Target, a bacterial DUF1667 domain-containing protein: MEDGNVIIKGEVCKRGKEYLKQEFLEPKRILTSTVVVEQSRSKRLPVRTRTGIPKREIFRAMDELSKVKVQPPIKIGDVIIPNFLGTGVDLLASDDIRD

Starting nanobody (numbered sequentially, not by an antibody scheme): DVQLVESGGGLVQAGGSLRVSCAASGRSISSYNMGWFRQAPGKEREFVAAISSRDGRTYYADSVKGRFTISRDSAKNTVYLQMNSLKPEDTAVYYCAAGGGYYTGGYLSEEQVGYWGQGTQVTVSS

Modelled complex:
């Protein structure tokens, strides 16, 4: 128990601390960008990720967004791309576009 | 994120009917273009049906038009596929899919899908 108790407290605390450090050291950023709008006077729709995605994904994200096209009507908050880049984070419309 | 769980698959005689369900958790299905795909043994997964988040319009593969109906119940956060006049060639694993609102020239393509279910087996006997 004492060795197990010390291991549990030390190991759990160390593992917990290391886990929290890794969370803080893996920077995440909310991505904001635009995508092409078809069949509308507006040419581009502002988009943003719901929450932060890993910074390492940003270049791939920009490349993928260059291929995306949307059509009105679009309301702020609409899910444009679910599970963007497999991150578990949806990409959302940041503005309305009506016909 | 979003979890999708299919149910209702099973064995049914040709000419019969079956309804499969897809229960979602995490977010409302009304946020996504919801759909069904299927994969028969030795074949690539193919589109079956979709319902648009935008206006509720439905879309069907030619092979199932007139026989299958997709619907959803937002209160239960569940999507259904009613399959009537079943044929042996409808035998497949049926997958629920949640896709985005962006347009790629199709009703719902695999590249638009962000969340997949595990699949439910439908077997149609002669």
């Amino acid at each position: 128990m004492e060795d197990g108790n010390v291991i549990i407290k030390g190991e759990v605390c160390k593992r917990g601390k290391e886990y929290l450090k890794q969370e803080f050291l893996e920077p995440k950023r909310i991505l904001t960008s635009t995508v092409v709008v078809e069949q509308s006077r507006s040419k581009r729709l502002p988009v943003r990720t719901r929450t932060g995605i890993p910074k390492r994904e940003i270049f791939r994200a920009m490349d993928e967004l260059s291929k995306v096209k949307v059509q009105p009507p679009i309301k702020i908050g609409d899910v444009i791309i679910p599970n963007f880049l497999g991150t578990g984070v949806d990409l959302l419309a940041s503005d309305d576009i009506r016909d | 994120d979003v979890q999708l769980v299919e149910s209702g698959g099973g064995l049914v005689q040709a000419g019969g009917s079956l309804r499969v369900s897809c229960a979602a958790s995490g977010r409302s299905i009304s946020s996504y273009n919801m759909g069904w795909f299927r994969q028969a043994p030795g074949k690539e997964r193919e589109f079956v049906a979709a319902i648009s988040s935008r206006d509720g319009r439905t879309y069907y593969a030619d092979s199932v038009k007139g026989r299958f109906t997709i619907s959803r119940d937002s209160a239960k956060n569940t999507v259904y596929l009613q399959m009537n006049s079943l044929k042996p060639e409808d035998t497949a694993v049926y997958y629920c899919a949640a896709g985005g609102g962006y347009y790629t020239g199709g009703y719902l393509s695999e590249e638009q899908v962000g969340y997949w279910g595990q699949g439910t087996q439908v077997t149609v006997s002669s």

All structures and changes in binding below were predicted by a model, and none was measured.

## Variant 1: Y32F

In CDR1, Y32 lay against target V79, P82 and D90 and hydrogen-bonded to D90. Computed binding went up with Y32F, which became the incumbent.

F32 kept only the contact with target P82. The pose shifted, bringing binder Q112 against target V68 and I81 and into a hydrogen bond with the I80 backbone, while binder R27 stopped packing against the like-charged target R50. Removing the hydroxyl may have freed the nanobody to settle into this arrangement.

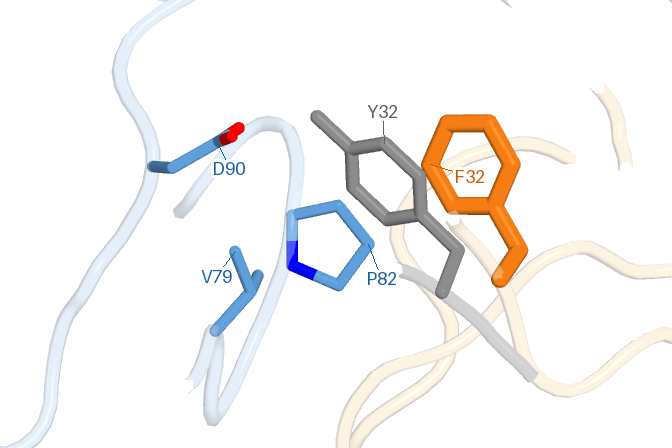
Y32F near target V79, P82 and D90, with the old side chain gray, the new one orange and target residues blue. Each close-up shows one of several predicted models, with close polar atoms joined by dashes; the description keeps to bonds found in a majority of the models.

## Variant 2: G100S

G100, in CDR3, grazed the target stretch from V79 to P82. Serine was far inferior by the score. The complex could not be placed reliably, perhaps because even a small side chain crowded this close approach.

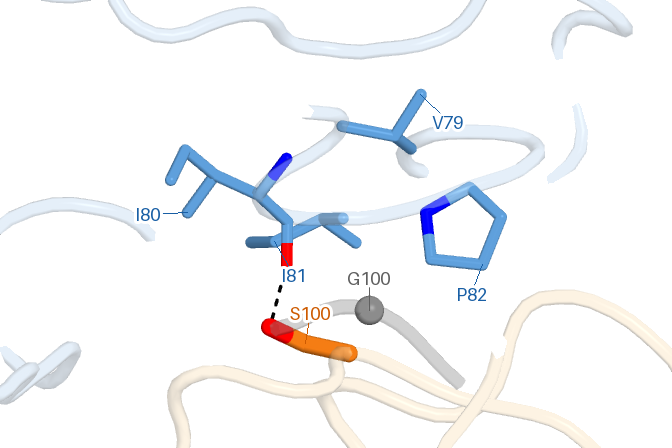
G100S with target V79, I80, I81 and P82.

## Variant 3: G101Y

The backbone of CDR3 residue G101 hydrogen-bonded to that of target V79. With tyrosine here, computed binding went down sharply. Y101 kept the bond, so the contacts did not explain the drop; the loop may need glycine's conformational freedom.

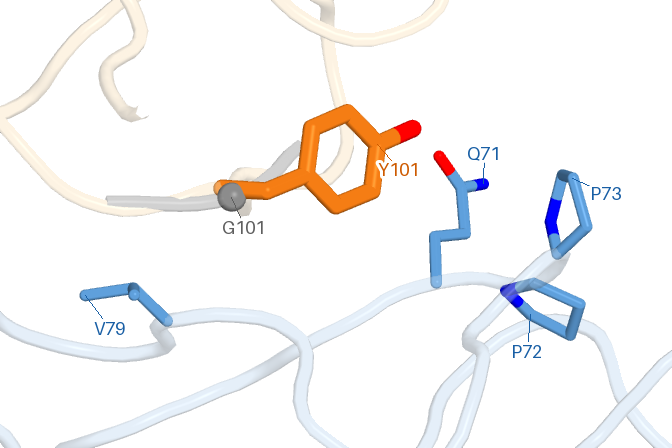
G101Y with target Q71, P72, P73 and V79.

## Variant 4: A98G+G100W+Q112I

Within CDR3, A98 brushed target P82, G100 skimmed target V79 to P82, and Q112 engaged target V68, I81 and the I80 backbone. The combination proved far inferior by the score and gave no dependable pose. Tryptophan at a position that had not tolerated serine was a plausible cause, though it was not tested alone.

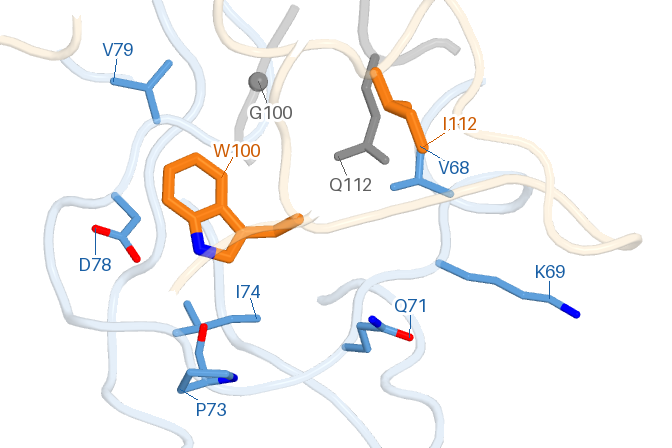
Q112I and G100W with target V68, K69, Q71, P73, I74, D78 and V79.

## Variant 5: G100Y+G101D+Y103L

G100 lay close to target V79 through P82, G101 paired with the target V79 backbone, and Y103, also in CDR3, just reached target K69. Computed binding went down steeply when all three were replaced. The pose was too uncertain to read, but the result fitted a need for both glycines.

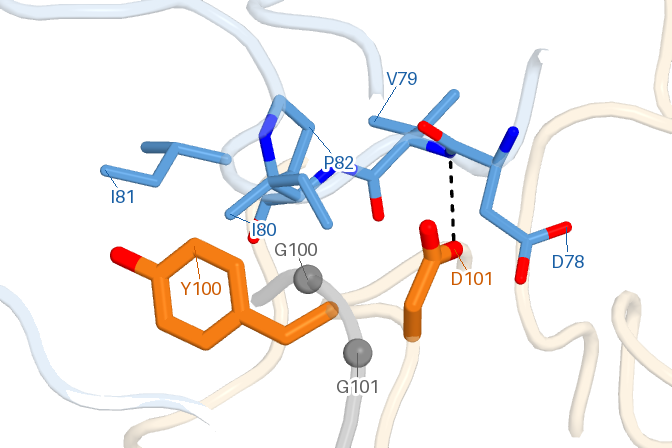
G100Y and G101D beside target D78 through P82.

## Variant 6: Y103L+E111D+Y115F

In CDR3, Y103 lightly touched target K69, E111 grazed target K67, V68 and I81, and Y115 rested on target N83. By the score, this variant was far inferior.

L103 had no stable partner, D111 only brushed target K67 and I81, and F115 lay against target P82 and N83. Binder Q112 also came off target V68. That loss may have mattered, but no single mutation could be blamed.

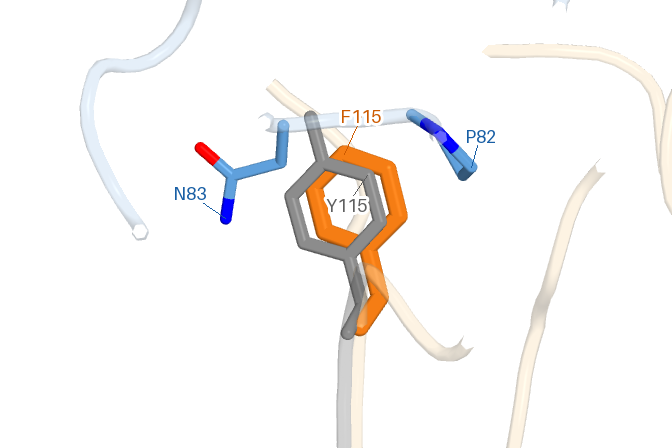
Y115F with target P82 and N83.

## Variant 7: G114E

G114, late in CDR3, hydrogen-bonded through its backbone to target N83. Glutamate sent computed binding down by a large margin. No trustworthy pose emerged; a side chain here may disturb the backbone geometry needed for that bond.

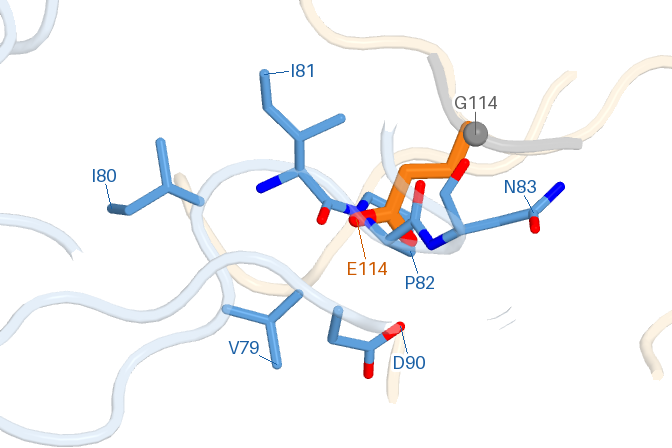
G114E laid onto the incumbent's pose, with target V79 through N83 and D90.

## Variant 8: A98S

A98 made only a glancing contact with target P82. The serine variant was far inferior by the score.

S98 kept that light touch, and binder T104 gained a hydrogen bond to target Q71, so the contacts offered no explanation. Possibly a polar group at the base of CDR3 unsettled the loop.

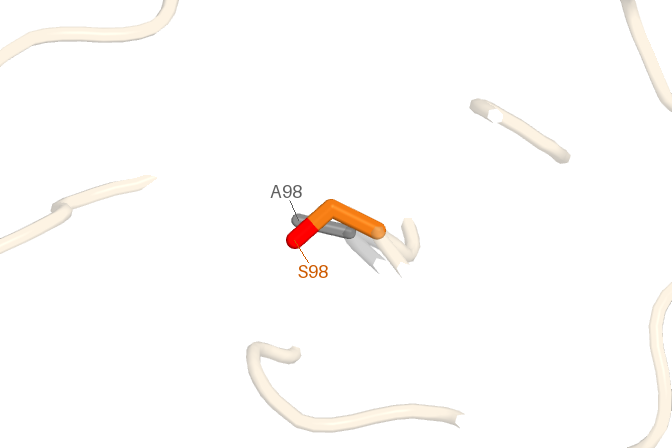
A98S, with no target residue near enough to be drawn.

## Variant 9: Y103G+T104A+E111P

CDR3 residue T104 packed against and hydrogen-bonded to target E38. Y103 only grazed target K69, as E111 did target K67, V68 and I81. Computed binding went up, and all three mutations joined Y32F in the incumbent.

A104 packed against target K69 and formed a backbone-to-backbone hydrogen bond with it. G103 skimmed target K69 to Q71, and P111 rested on target K67, while binder R54 lost a salt bridge to target D78. Smaller residues may have let the loop lie closer along the target backbone, and proline may have stiffened it, but their contributions were not separated.

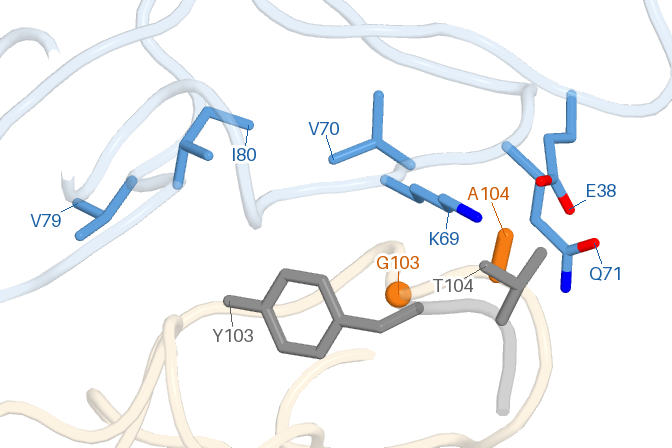
T104A and Y103G with target E38, K69, V70, Q71, V79 and I80.

## Variant 10: G103I

G103 passed lightly over target K69, V70 and Q71. Isoleucine was inferior to the new incumbent by the score.

I103 found no lasting contact, and its neighbor Y102 lost both its backbone bond to target Q71 and its packing against target D78. A β-branched side chain probably restricted the loop conformation that positioned Y102.

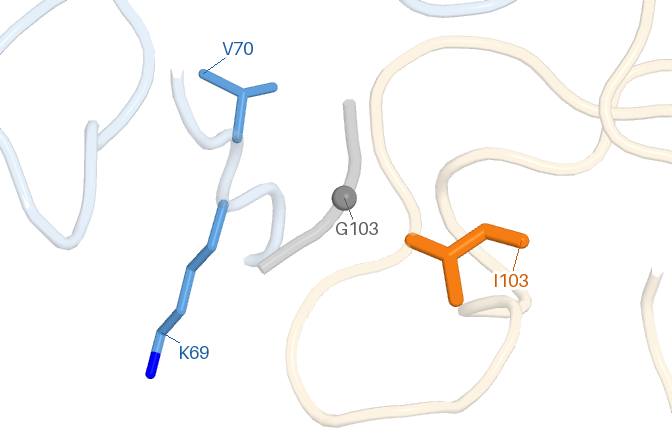
G103I with target K69 and V70.

## Variant 11: G101P+G103I+Q112F

G101 bonded to the backbone of target V79, G103 grazed target K69 to Q71, and Q112 held target V68, I81 and the I80 backbone. Together, the mutations drove computed binding far down.

F112 spread across target E64, L65, V68, I81 and F84, while I103 made only faint contacts. P101, having no amide hydrogen, lost the bond to target V79. Binder R27 lost a salt bridge to target D90, and binder Y115 left target N83. Broader hydrophobic packing apparently could not offset these losses.

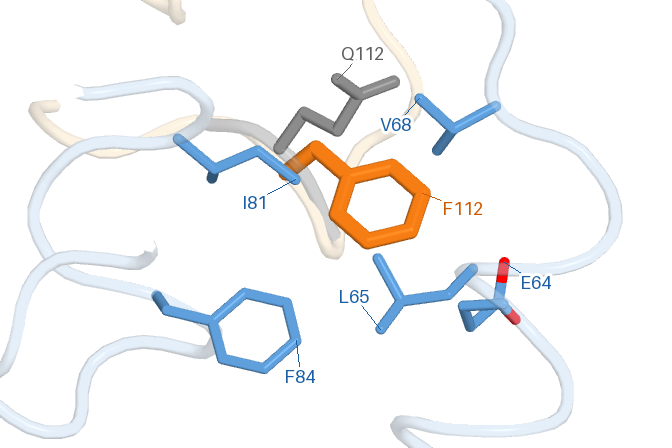
Q112F with target E64, L65, V68, I81 and F84, the old binder laid onto the new pose.

## Variant 12: F32N

The ring of F32 sat against target P82. Asparagine in its place was far inferior by the score.

N32 scarcely reached the proline. Binder Y115 picked up contact with it, but the salt bridge from R27 to target D90 and the backbone bond from G101 to target V79 both disappeared. Aromatic rings pack well against proline, and this pairing may have steadied the surrounding interface.

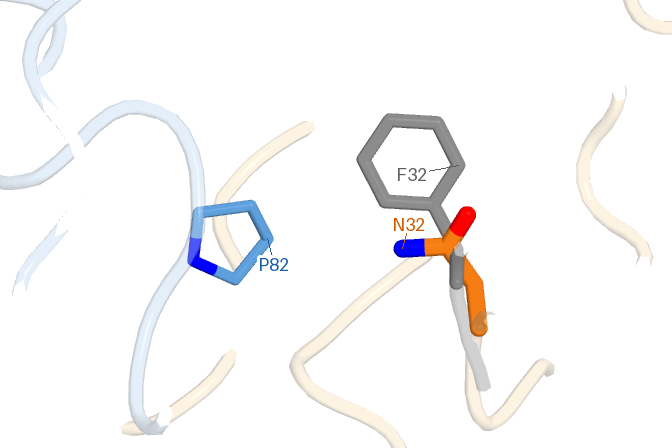
F32N with target P82.

## Variant 13: Y115L

Y115 leaned on target N83. Computed binding went down heavily with leucine.

L115 still touched that asparagine, but binder G101 lost its bond to target V79, and binder A104 its packing against target K69. These distant losses suggested that tyrosine helped to seat CDR3 as a whole.

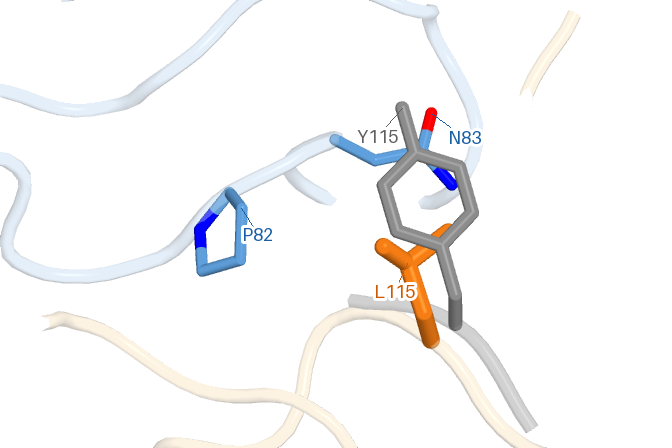
Y115L with target P82 and N83.

## Variant 14: F32Y+A104T+Q112F

F32 contacted target P82, A104 packed and paired backbones with target K69, and Q112 engaged target V68, I80 and I81. This variant, which restored two starting residues, was inferior by the score.

Y32 regained target V79 and D90, T104 merely brushed target Q71, and F112 covered target V68, V70, I80 and I81 without glutamine's hydrogen bond. Binder G101 lost its bond to target V79, and binder R27 again approached target R50. Poorer backbone pairing and charge repulsion could both have contributed.

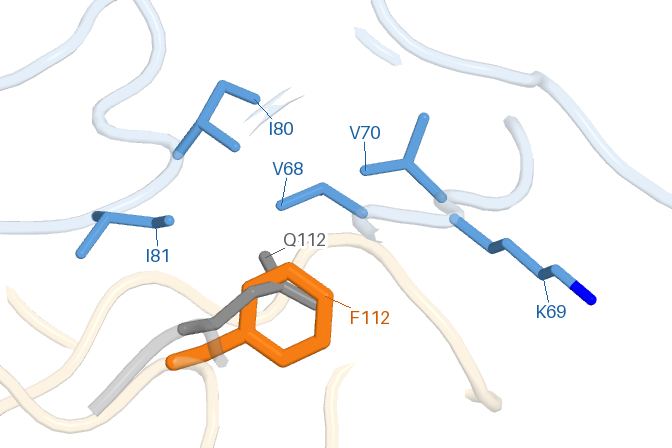
Q112F with target V68, K69, V70, I80 and I81.

## Variant 15: Y115S

Here Y115, which packed against target N83, was shortened to serine. The result was far inferior by the score.

S115 hydrogen-bonded to target N83, and binder R54 gained a salt bridge to target D78. As leucine had also fared badly, the likely requirement was a broad aromatic surface, for which these polar contacts were a poor substitute.

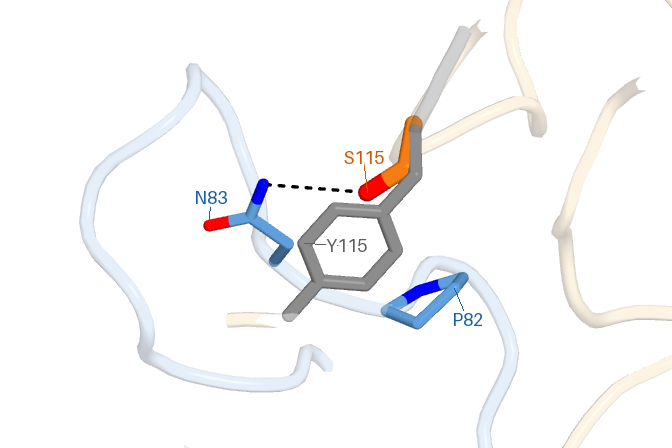
Y115S with target P82 and N83.

## Variant 16: G114Q

Glutamine replaced G114, whose backbone bonded to target N83. Computed binding went down greatly.

Q114 instead lay against target P82, and the pose moved. Binder F32 came off that proline, R27 lost its salt bridge to target D90, and Y102 lost its bond to target Q71. The added side chain seemed to displace the nanobody, and new contacts around target P72 and P73 did not compensate.

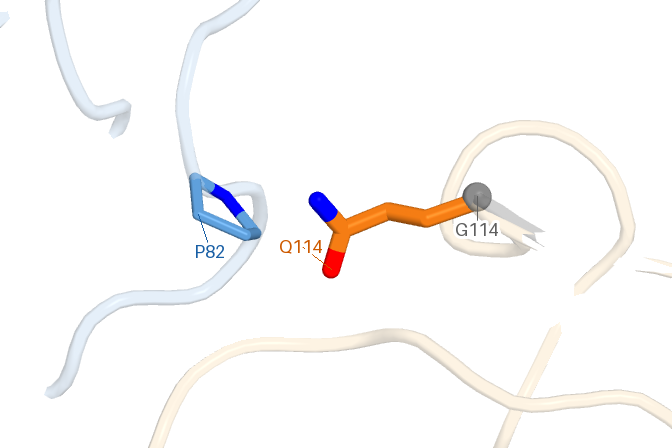
G114Q with target P82, the old binder laid onto the new pose.

## Variant 17: R27A+Y102L+Y115F

R27, in CDR1, formed a salt bridge with target D90. Y102 paired with the target Q71 backbone, lay against target I74 and D78, and hydrogen-bonded to the latter; Y115 rested on target N83. By the score, the triple mutation was inferior.

A27 had no stable contact, L102 retained only the backbone bond, and F115 stayed on target N83. Binder A104 traded target K69 for E38, and binder Q112 lost its bond to target I80. The missing interactions with the two target aspartates were a plausible cause, though no mutation was isolated.

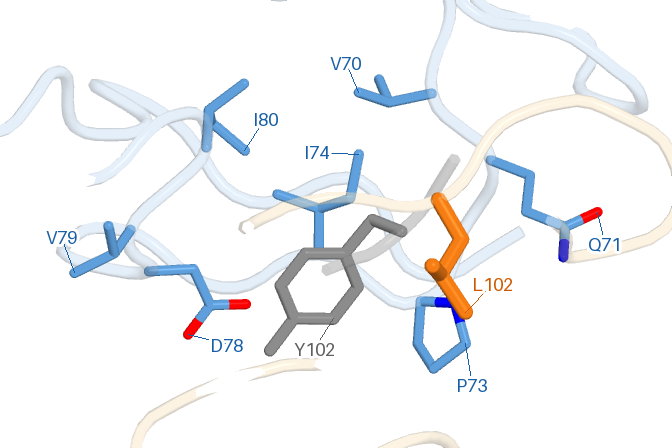
Y102L with target V70, Q71, P73, I74, D78, V79 and I80.

## Variant 18: G114T

G114, with its backbone bond to target N83, was changed to threonine. A large drop in computed binding followed.

T114 bonded to the backbone of target P82 instead. In the shifted pose, binder Y107 reached target K69 and Q71, but R27 lost its salt bridge to target D90, and Y102 its hold on target Q71 and I74. Along with glutamate and glutamine, this suggested that the position had little room for a side chain.

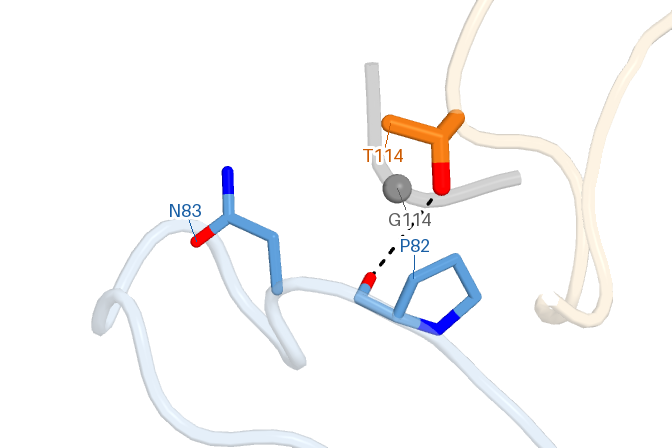
G114T with target P82 and N83.

## Variant 19: G99R+P111A+G114R

In CDR3, G99 grazed target P82, P111 packed against target K67, and G114 bonded to target N83. This variant was far inferior by the score, and its pose could not be assigned with confidence. Two bulky arginines in place of glycines probably crowded the interface, consistent with the other substitutions of G114.

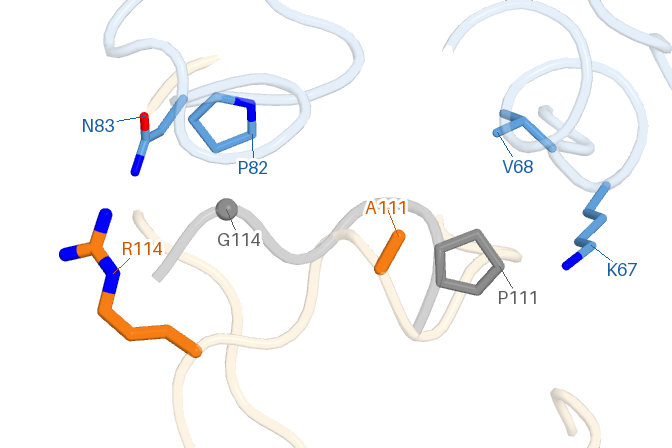
P111A and G114R with target K67, V68, P82 and N83.

## The best design and what the predictions favor

The best design was variant 9, carrying Y32F+Y103G+T104A+E111P. It was superior to the start by the score, and its interface was predicted with moderate confidence.

Final sequence: DVQLVESGGGLVQAGGSLRVSCAASGRSISSFNMGWFRQAPGKEREFVAAISSRDGRTYYADSVKGRFTISRDSAKNTVYLQMNSLKPEDTAVYYCAAGGGYGAGGYLSEPQVGYWGQGTQVTVSS

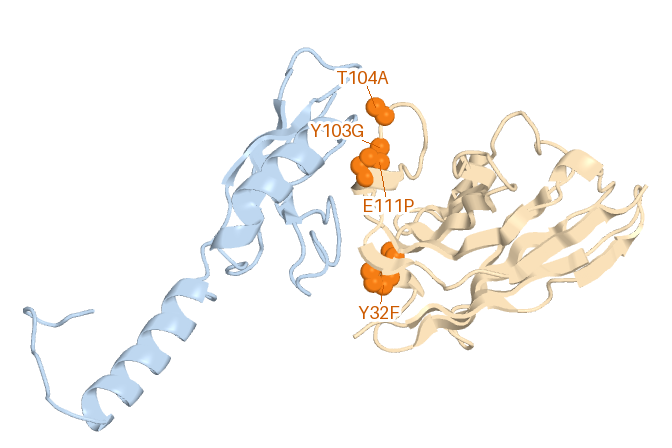
The final complex, with the target pale blue, the binder pale orange and side chains that differ from the start as orange spheres.

The predictions favor a CDR3 that lies close enough to the target's loops to pair backbones, with binder G101, Y102 and A104 meeting target V79, Q71 and K69, respectively. Small residues appear to permit this fit: glycine at binder positions 100, 101, 103 and 114, and alanine at 98. A104 and P111 were favored as a set with G103.

Around that backbone, the models prefer phenylalanine at binder position 32 against target P82 and tyrosine at 115 against target N83. They also favor keeping R27 opposite target D90, Y102 against target I74 and D78, and Q112, which both packs against target V68 and I81 and bonds to the I80 backbone. These last three were only ever changed in combinations, so their roles are less certain.

The predictions argue against adding side chains at the interface glycines, replacing the rings at 32 or 115 with nonaromatic residues, and gaining hydrophobic contact at the expense of hydrogen bonds to the target backbone.